Student: A lone glutamate sits among the hydrophobic, polar and basic residues of this site. The target is an HdeA/HdeB family protein from Gemmobacter, and the binder is a nanobody.

Target sequence: MRQILRATATLAAILLSVGPAAAAPSGAEICKKMIREGRANGMDQRKCLCAHRLAEATLDDDITALLFDSWYRGVNNMSAIERLPNQSRVKKQIATMALTLETRCK

Starting nanobody: QVQLQESGGGLVQAGGSLRLSCAASGSISSIVAMGWYRQAPGKEREFVAAIGNFGEILYRDSVKGRFTISRDNAKNTVYLQMNSLKPEDTAVYYCAAIVWGVYGSEEYWGQGTQVTVSS

The predicted pose of the binder on its target:
């Protein structure tokens, strides 16, 4: 349903398809909001930015889209991450990030 | 909840070896990595080694070549083989499990096991 509403803008300048794209918040904005709202588990801004950069370097975009949405909005995207395609890929990338985070973002 | 049981610590002379074990139980399906940290008196806890569910391995530089981490998946147990021990390796060694949660990783800790290396 949502795809049809967006796809109908392909042939006509239907205003629904040309609304301002919601800019993805920056790592700085995500971290500030996460810390302000008490979801950063004691990380300061510097450590959170390190974690954000590490996630971008380690995780594919489908994973970071859901993870950073959880950081920013405080929603639980675990079920959505568990439904992403190629779960061996997803689990391996998460494990790699978790190991690297503990050593590189102190 | 994840429970971690360490074993294998003790007193050993410099140059000697010890093998630490850590068995995980409880809600282990969420564990993405397991590893070891250590804390010497008057110092902060420091990373030693970790192994991921897919065999990813990471060592603190000062233990590379002397320590070997491994895992027995059937037993949900990780091991730390510590060879060529030095007095500087004296510490309480803590097993840690890294669990992937809503906002990233969370850590569970064992009670710790004392390793003492005499000169």
């Amino acid at each position: 349903m949502r795809q049809i509403l967006r796809a109908t803008a392909t042939l006509a300048a239907i205003l629904l398809s040309v609304g301002p794209a919601a800019a993805a918040p920056s790592g700085a904005e995500i971290c500030k909001k996460m810390i302000r709202e008490g979801r950063a588990n004691g990380m300061d801004q510097r450590k959170c930015l390190c974690a954000h950069r590490l996630a971008e370097a380690t995780l594919d975009d489908d994973i970071t889209a859901l993870l950073f949405d959880s950081w920013y909005r405080g929603v639980n995207n675990m079920s959505a991450i568990e439904r992403l395609p190629n779960q061996s890929r997803v689990k391996k990338q998460i494990a790699t990030m978790a190991l690297t985070l503990e050593t590189r973002c102190k | 909840q994840v429970q971690l049981q360490e074993s294998g610590g003790g007193l050993v002379q410099a140059g000697g070896s010890l093998r630490l074990s850590c068995a995980a139980s409880g809600s282990i399906s969420s564990i993405v990595a397991m590893g070891w940290y250590r804390q010497a008196p008057g110092k902060e806890r420091e990373f030693v080694a970790a192994i991921g569910n897919f065999g990813e391995i990471l060592y603190r530089d000062s233990v590379k070549g002397r320590f070997t981490i491994s895992r027995d998946n059937a037993k949900n147990t990780v091991y730390l083989q510590m060879n060529s021990l030095k007095p500087e390796d004296t510490a309480v060694y803590y097993c840690a499990a890294i669990v992937w949660g809503v906002y990233g990783s969370e850590e569970y800790w064992g009670q710790g096991t004392q390793v003492t290396v005499s000169s």

How do they meet?

Tutor: That glutamate is E102, numbering sequentially along each chain, with no antibody scheme. Its helix faces the nanobody's framework and all three CDR loops, while CDR3 also reaches target residues such as R39, W71 and M78. The structures and binding changes here all come from a computer model, and none is a measurement.

Student: With the start as the baseline, what does V to Y at position 32 do?

Tutor: Computed binding goes down. The binder's V32, in CDR1, rests against the target's A95. Tyrosine may be too bulky there, but its placement is too uncertain to confirm that. Valine stays.

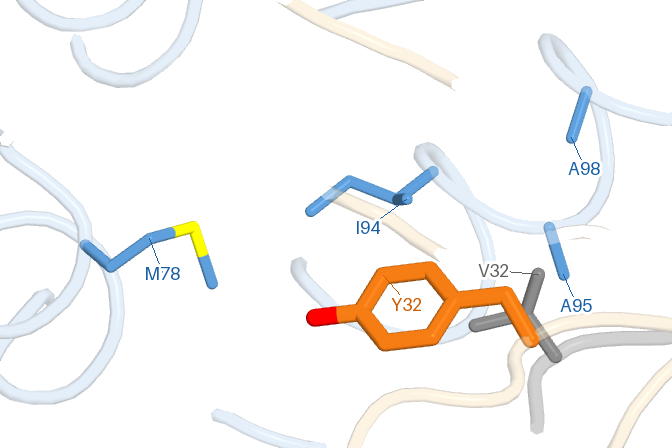
V to Y at position 32, with the old side chain gray, the new one orange, and target residues M78, I94, A95 and A98 blue. Here and below, any dashes link polar atoms that lie close in one sampled model; the text counts only contacts that most of the models share.

Student: What about S to T at position 105 with E to K at position 107?

Tutor: Computed binding goes up sharply, and this design becomes the baseline. In CDR3, E107 holds a negative charge near the target's E102, whereas lysine packs against that glutamate and forms a salt bridge. S105 only grazes the target's A98 and L101, while threonine settles on A98, and the binder's I98 shifts from A98 to E102. Turning repulsion into attraction is a plausible explanation, though the two changes are not separated.

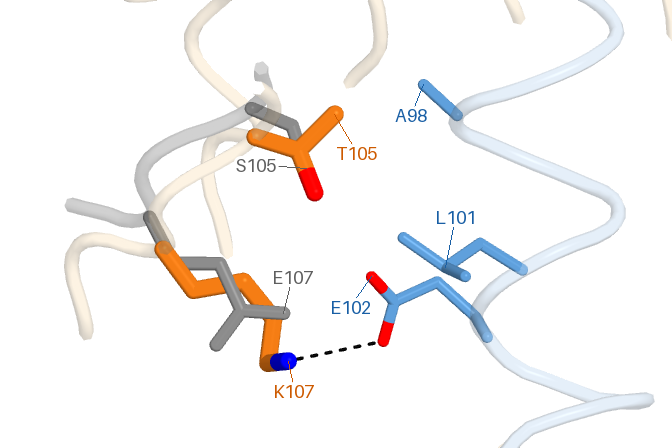
S to T at position 105 and E to K at position 107, beside target residues A98, L101 and E102.

Student: And Y to R at position 103?

Tutor: It sends computed binding far down, so tyrosine stays. This CDR3 residue lies against the target's R39, S70 and G74, hydrogen bonds to the backbone of G74, and uses its own backbone to bond with W71. Arginine keeps only the R39 contact, and the binder's I98 and W100 lose some contacts too. Losing that network and pairing two positive side chains probably both hurt.

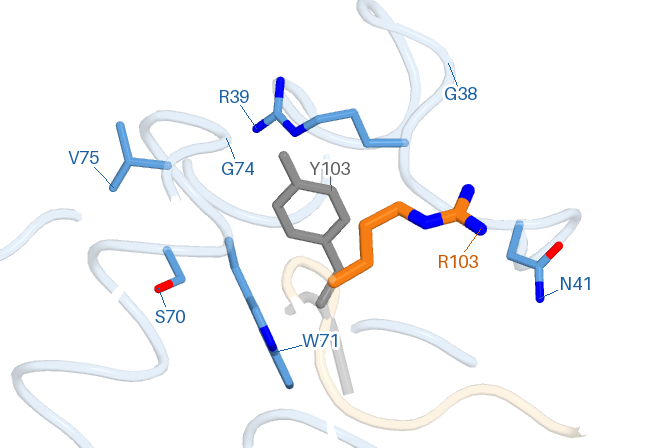
Y to R at position 103, among target residues R39, S70, W71 and G74.

Student: How does W to L at position 100 fare with G to W at position 104?

Tutor: Computed binding drops, and neither CDR3 change is kept. W100 covers a hydrophobic patch made of the target's L67, M78, I94 and M97, while the smaller leucine reaches only M78 and I94. G104 just brushes L67 and W71, and its replacement meets the target's M43, A51, W71 and L101. That packing may fail to repay the loss at 100, or the loop may need its flexible glycine.

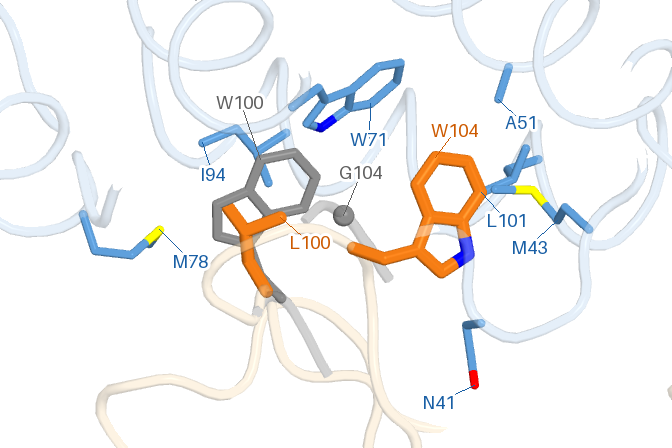
W to L at position 100 and G to W at position 104, with target residues including M43, W71, M78 and I94.

Student: What happens with G to A at position 52 and Y to S at position 103?

Tutor: The pair lowers computed binding and is set aside. In CDR2, position 52 merely trades a faint contact with the target's L99 for one with A95. Serine at 103 hydrogen bonds to the backbone of the target's R39 but gives up tyrosine's packing and its bonds to W71 and G74. Given the arginine result, that seems the likelier cause.

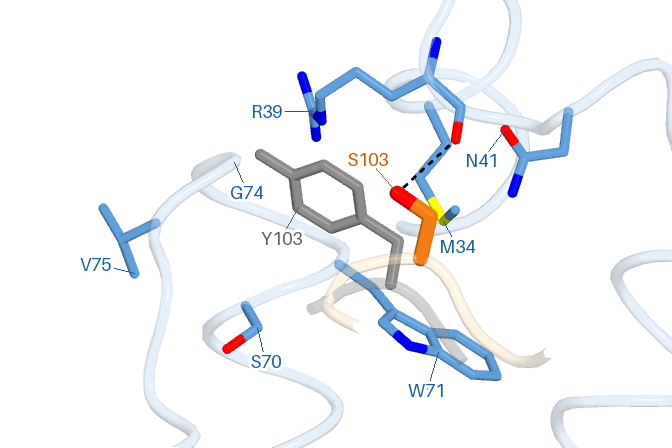
Y to S at position 103, near target residues R39, S70, W71 and G74.

Student: And A to V at position 33 with K to E at position 107?

Tutor: Computed binding goes down, so the baseline holds. In CDR1, valine keeps alanine's contact with the target's L99 and adds A98. Glutamate at 107, however, replaces the salt bridge to E102 with a like charge. T105 is still present, which supports a role for the charge at 107, although valine's own effect is unknown.

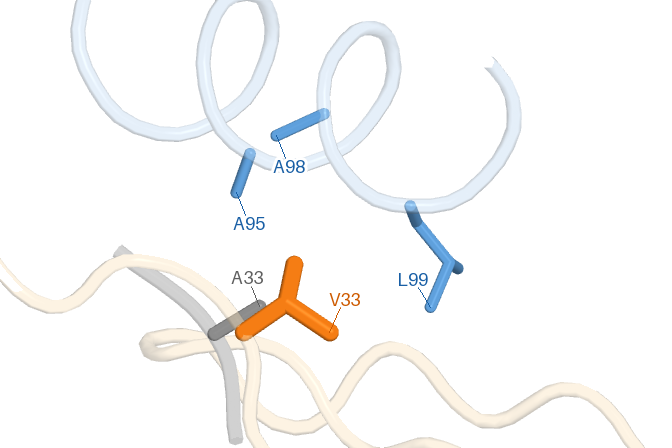
A to V at position 33, facing target residues A95, A98 and L99.

Student: What comes of A to K at position 50 with F to D at position 54?

Tutor: A large fall in computed binding, and both CDR2 changes are dropped. Lysine presses on the target's L99, which alanine hardly reaches. F54 lies along the target's K91 and K92, but aspartate contacts only K92. The binder's L58 and I98 also lose touch with T103 and E102, respectively. Lysines have long hydrocarbon stems, so that target pair may suit a ring better than a short acid. Crowding at 50 could also contribute.

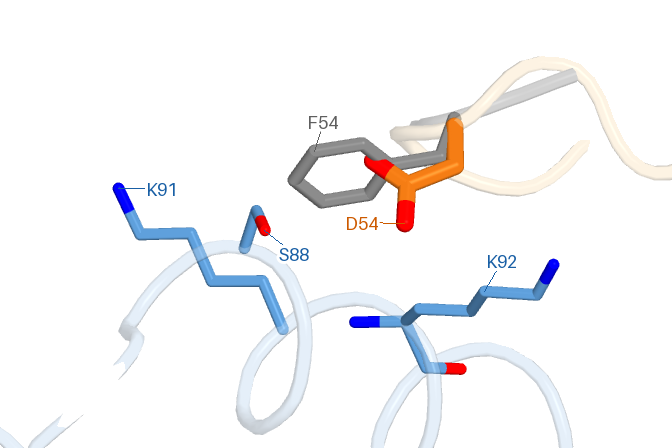
F to D at position 54, beside target residues S88, K91 and K92.

Student: What does L to K at position 58 do?

Tutor: Computed binding rises, and K58 joins the baseline. Both side chains at this CDR2 position rest on the target's L99 and T103, so the contacts don't explain the gain.

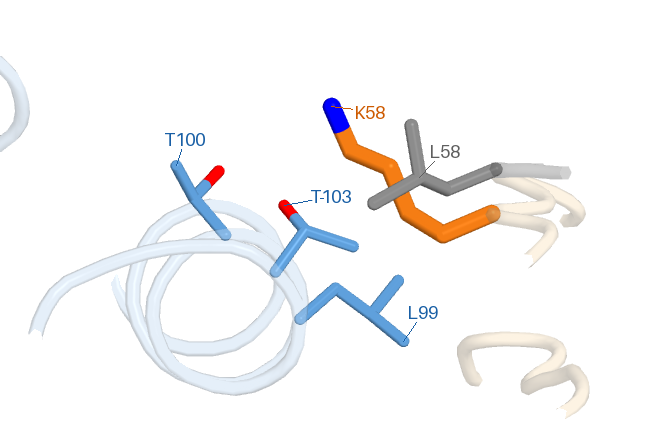
L to K at position 58, with target residues L99, T100 and T103.

Student: And G to N at position 52?

Tutor: This takes computed binding up, and it is carried forward. Where glycine only skims the target's L99, asparagine packs against A95 and L99 and hydrogen bonds to the backbone of A95. The binder's E56 also moves from L99 to K92. The amide seems to fill a gap and give CDR2 a polar attachment to the helix.

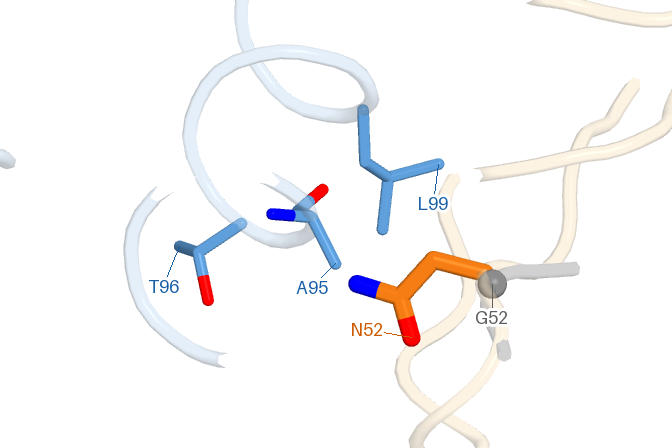
G to N at position 52, next to target residues A95, T96 and L99.

Student: How about E to H at position 106?

Tutor: Computed binding is about the same, so glutamate stays. E106, in CDR3, just reaches the target's N41, and histidine finds no lasting partner. Elsewhere, the binder's E56 forms a salt bridge with K92, and the backbone bond to the target's W71 passes from Y103 to V102. Position 106 looks peripheral.

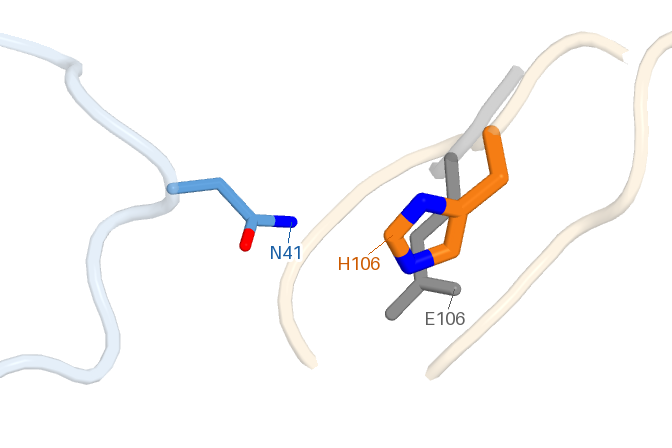
E to H at position 106, near target residue N41.

Student: What about I to M at position 98?

Tutor: Computed binding hardly moves, and the baseline stands. Either CDR3 side chain lies against the target's E102. With methionine, the binder's Y103 gains packing against W71, while N52 loses L99 and W100 loses M97. These shifts may roughly cancel.

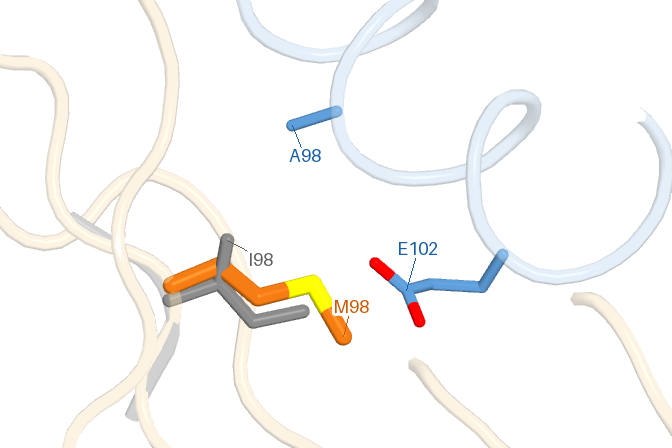
I to M at position 98, beside target residues A98 and E102.

Student: And E to P at position 56 with K to L at position 58?

Tutor: Computed binding goes down steeply, and neither is kept. In CDR2, E56 contacts the target's K92 and T96 and hydrogen bonds to T96, whereas proline only grazes L99. Leucine at 58 still meets L99 and T103 but undoes an earlier gain. Proline may add to that cost by constraining the backbone, and new packing elsewhere evidently doesn't compensate.

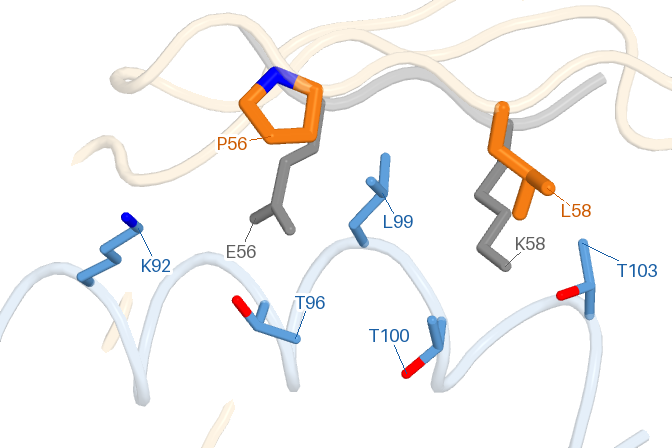
E to P at position 56 and K to L at position 58, with target residues including K92, T96, L99 and T103.

Student: What does I to L at position 57 give?

Tutor: Essentially unchanged computed binding, so isoleucine remains. Both versions of this CDR2 residue make only glancing contact with the target's L99, which probably leaves little for such a similar side chain to alter.

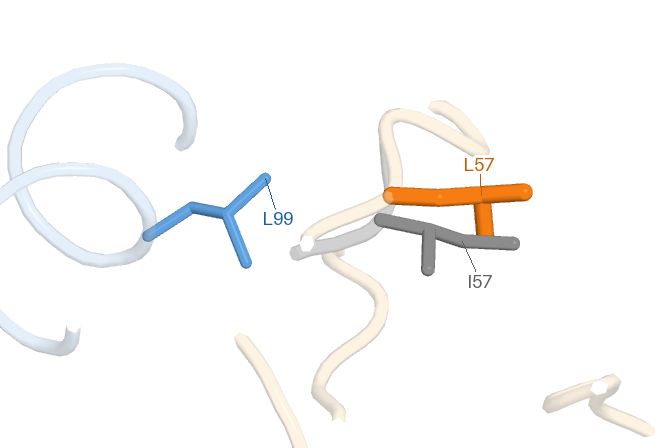
I to L at position 57, near target residue L99.

Student: How does N to D at position 52 fare with W to Y at position 100?

Tutor: Computed binding falls a long way, leaving the baseline as it is. Aspartate still meets the target's A95 and L99 but loses the backbone bond, as expected without asparagine's amide donor. The binder's E56 also loses K92 and T96. Tyrosine at 100 keeps the target's M78 and I94 and adds I81, but gives up L67 and M97. Either change, or both, could be responsible.

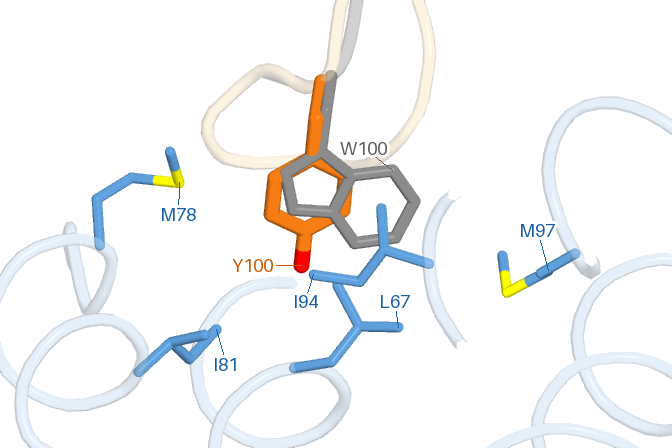
W to Y at position 100, among target residues L67, M78, I81, I94 and M97.

Student: And F to Y at position 54?

Tutor: Computed binding stays about level, and phenylalanine is retained. Both rings lie against the target's K91, K92 and A95, suggesting that the ring does the work and the hydroxyl adds little.

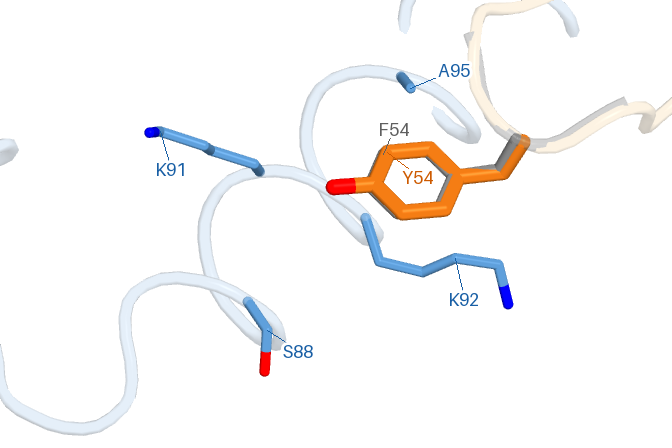
F to Y at position 54, with target residues S88, K91, K92 and A95.

Student: What about E to H at position 56?

Tutor: There is no clear shift in computed binding, so E56 stays. Histidine only brushes the target's K92, T96 and L99, without glutamate's hydrogen bond to T96. The binder's W100 also loses M97, and its R60 comes near the target's like-charged K106. The contacts don't explain why this is tolerated, but it suggests that the lost hydrogen bond alone cannot account for the proline design's fall.

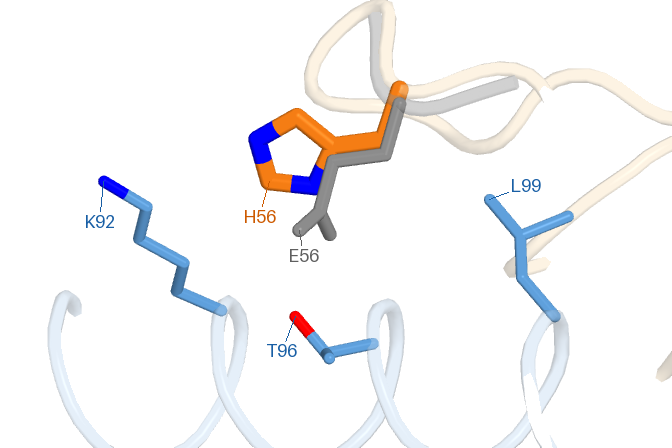
E to H at position 56, facing target residues K92, T96 and L99.

Student: Which design is best overall?

Tutor: The one combining G to N at position 52, L to K at position 58, S to T at position 105 and E to K at position 107. Its computed binding is far above the start's, and its interface is predicted with confidence.

Its sequence is: QVQLQESGGGLVQAGGSLRLSCAASGSISSIVAMGWYRQAPGKEREFVAAINNFGEIKYRDSVKGRFTISRDNAKNTVYLQMNSLKPEDTAVYYCAAIVWGVYGTEKYWGQGTQVTVSS

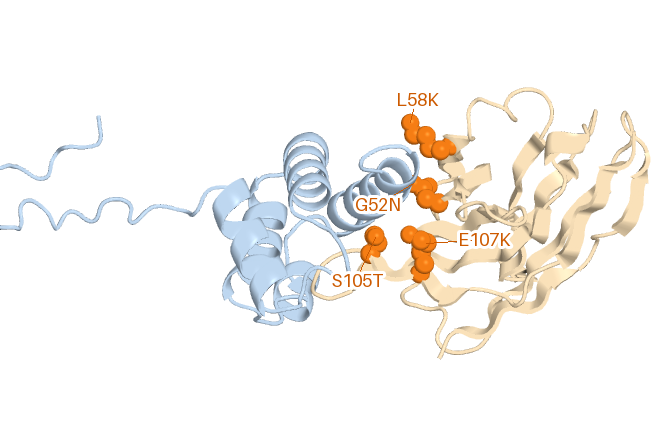
The whole final complex, with the target pale blue, the binder pale orange and the side chains that differ from the start as orange spheres.

Student: So what does this target want from a binder?

Tutor: The predictions favor a positive side chain at binder position 107, opposite the target's E102, which framework Y37 and F47 also contact. In CDR3 they favor tryptophan at 100 across the hydrophobic patch and tyrosine at 103 for packing and hydrogen bonds, with threonine at 105 of uncertain individual value. In CDR2 they favor an amide at 52 that can bond to the helix backbone, an aromatic ring at 54 along the target's lysines, and lysine over leucine at 58. They tolerate histidine at 56 or 106, leucine at 57 and methionine at 98.

They disfavor tyrosine at 32 and arginine at 103. With less certainty, because the changes come in pairs, they also argue against acids at 52, 54 or 107, proline at 56, and smaller side chains at 100 or 103.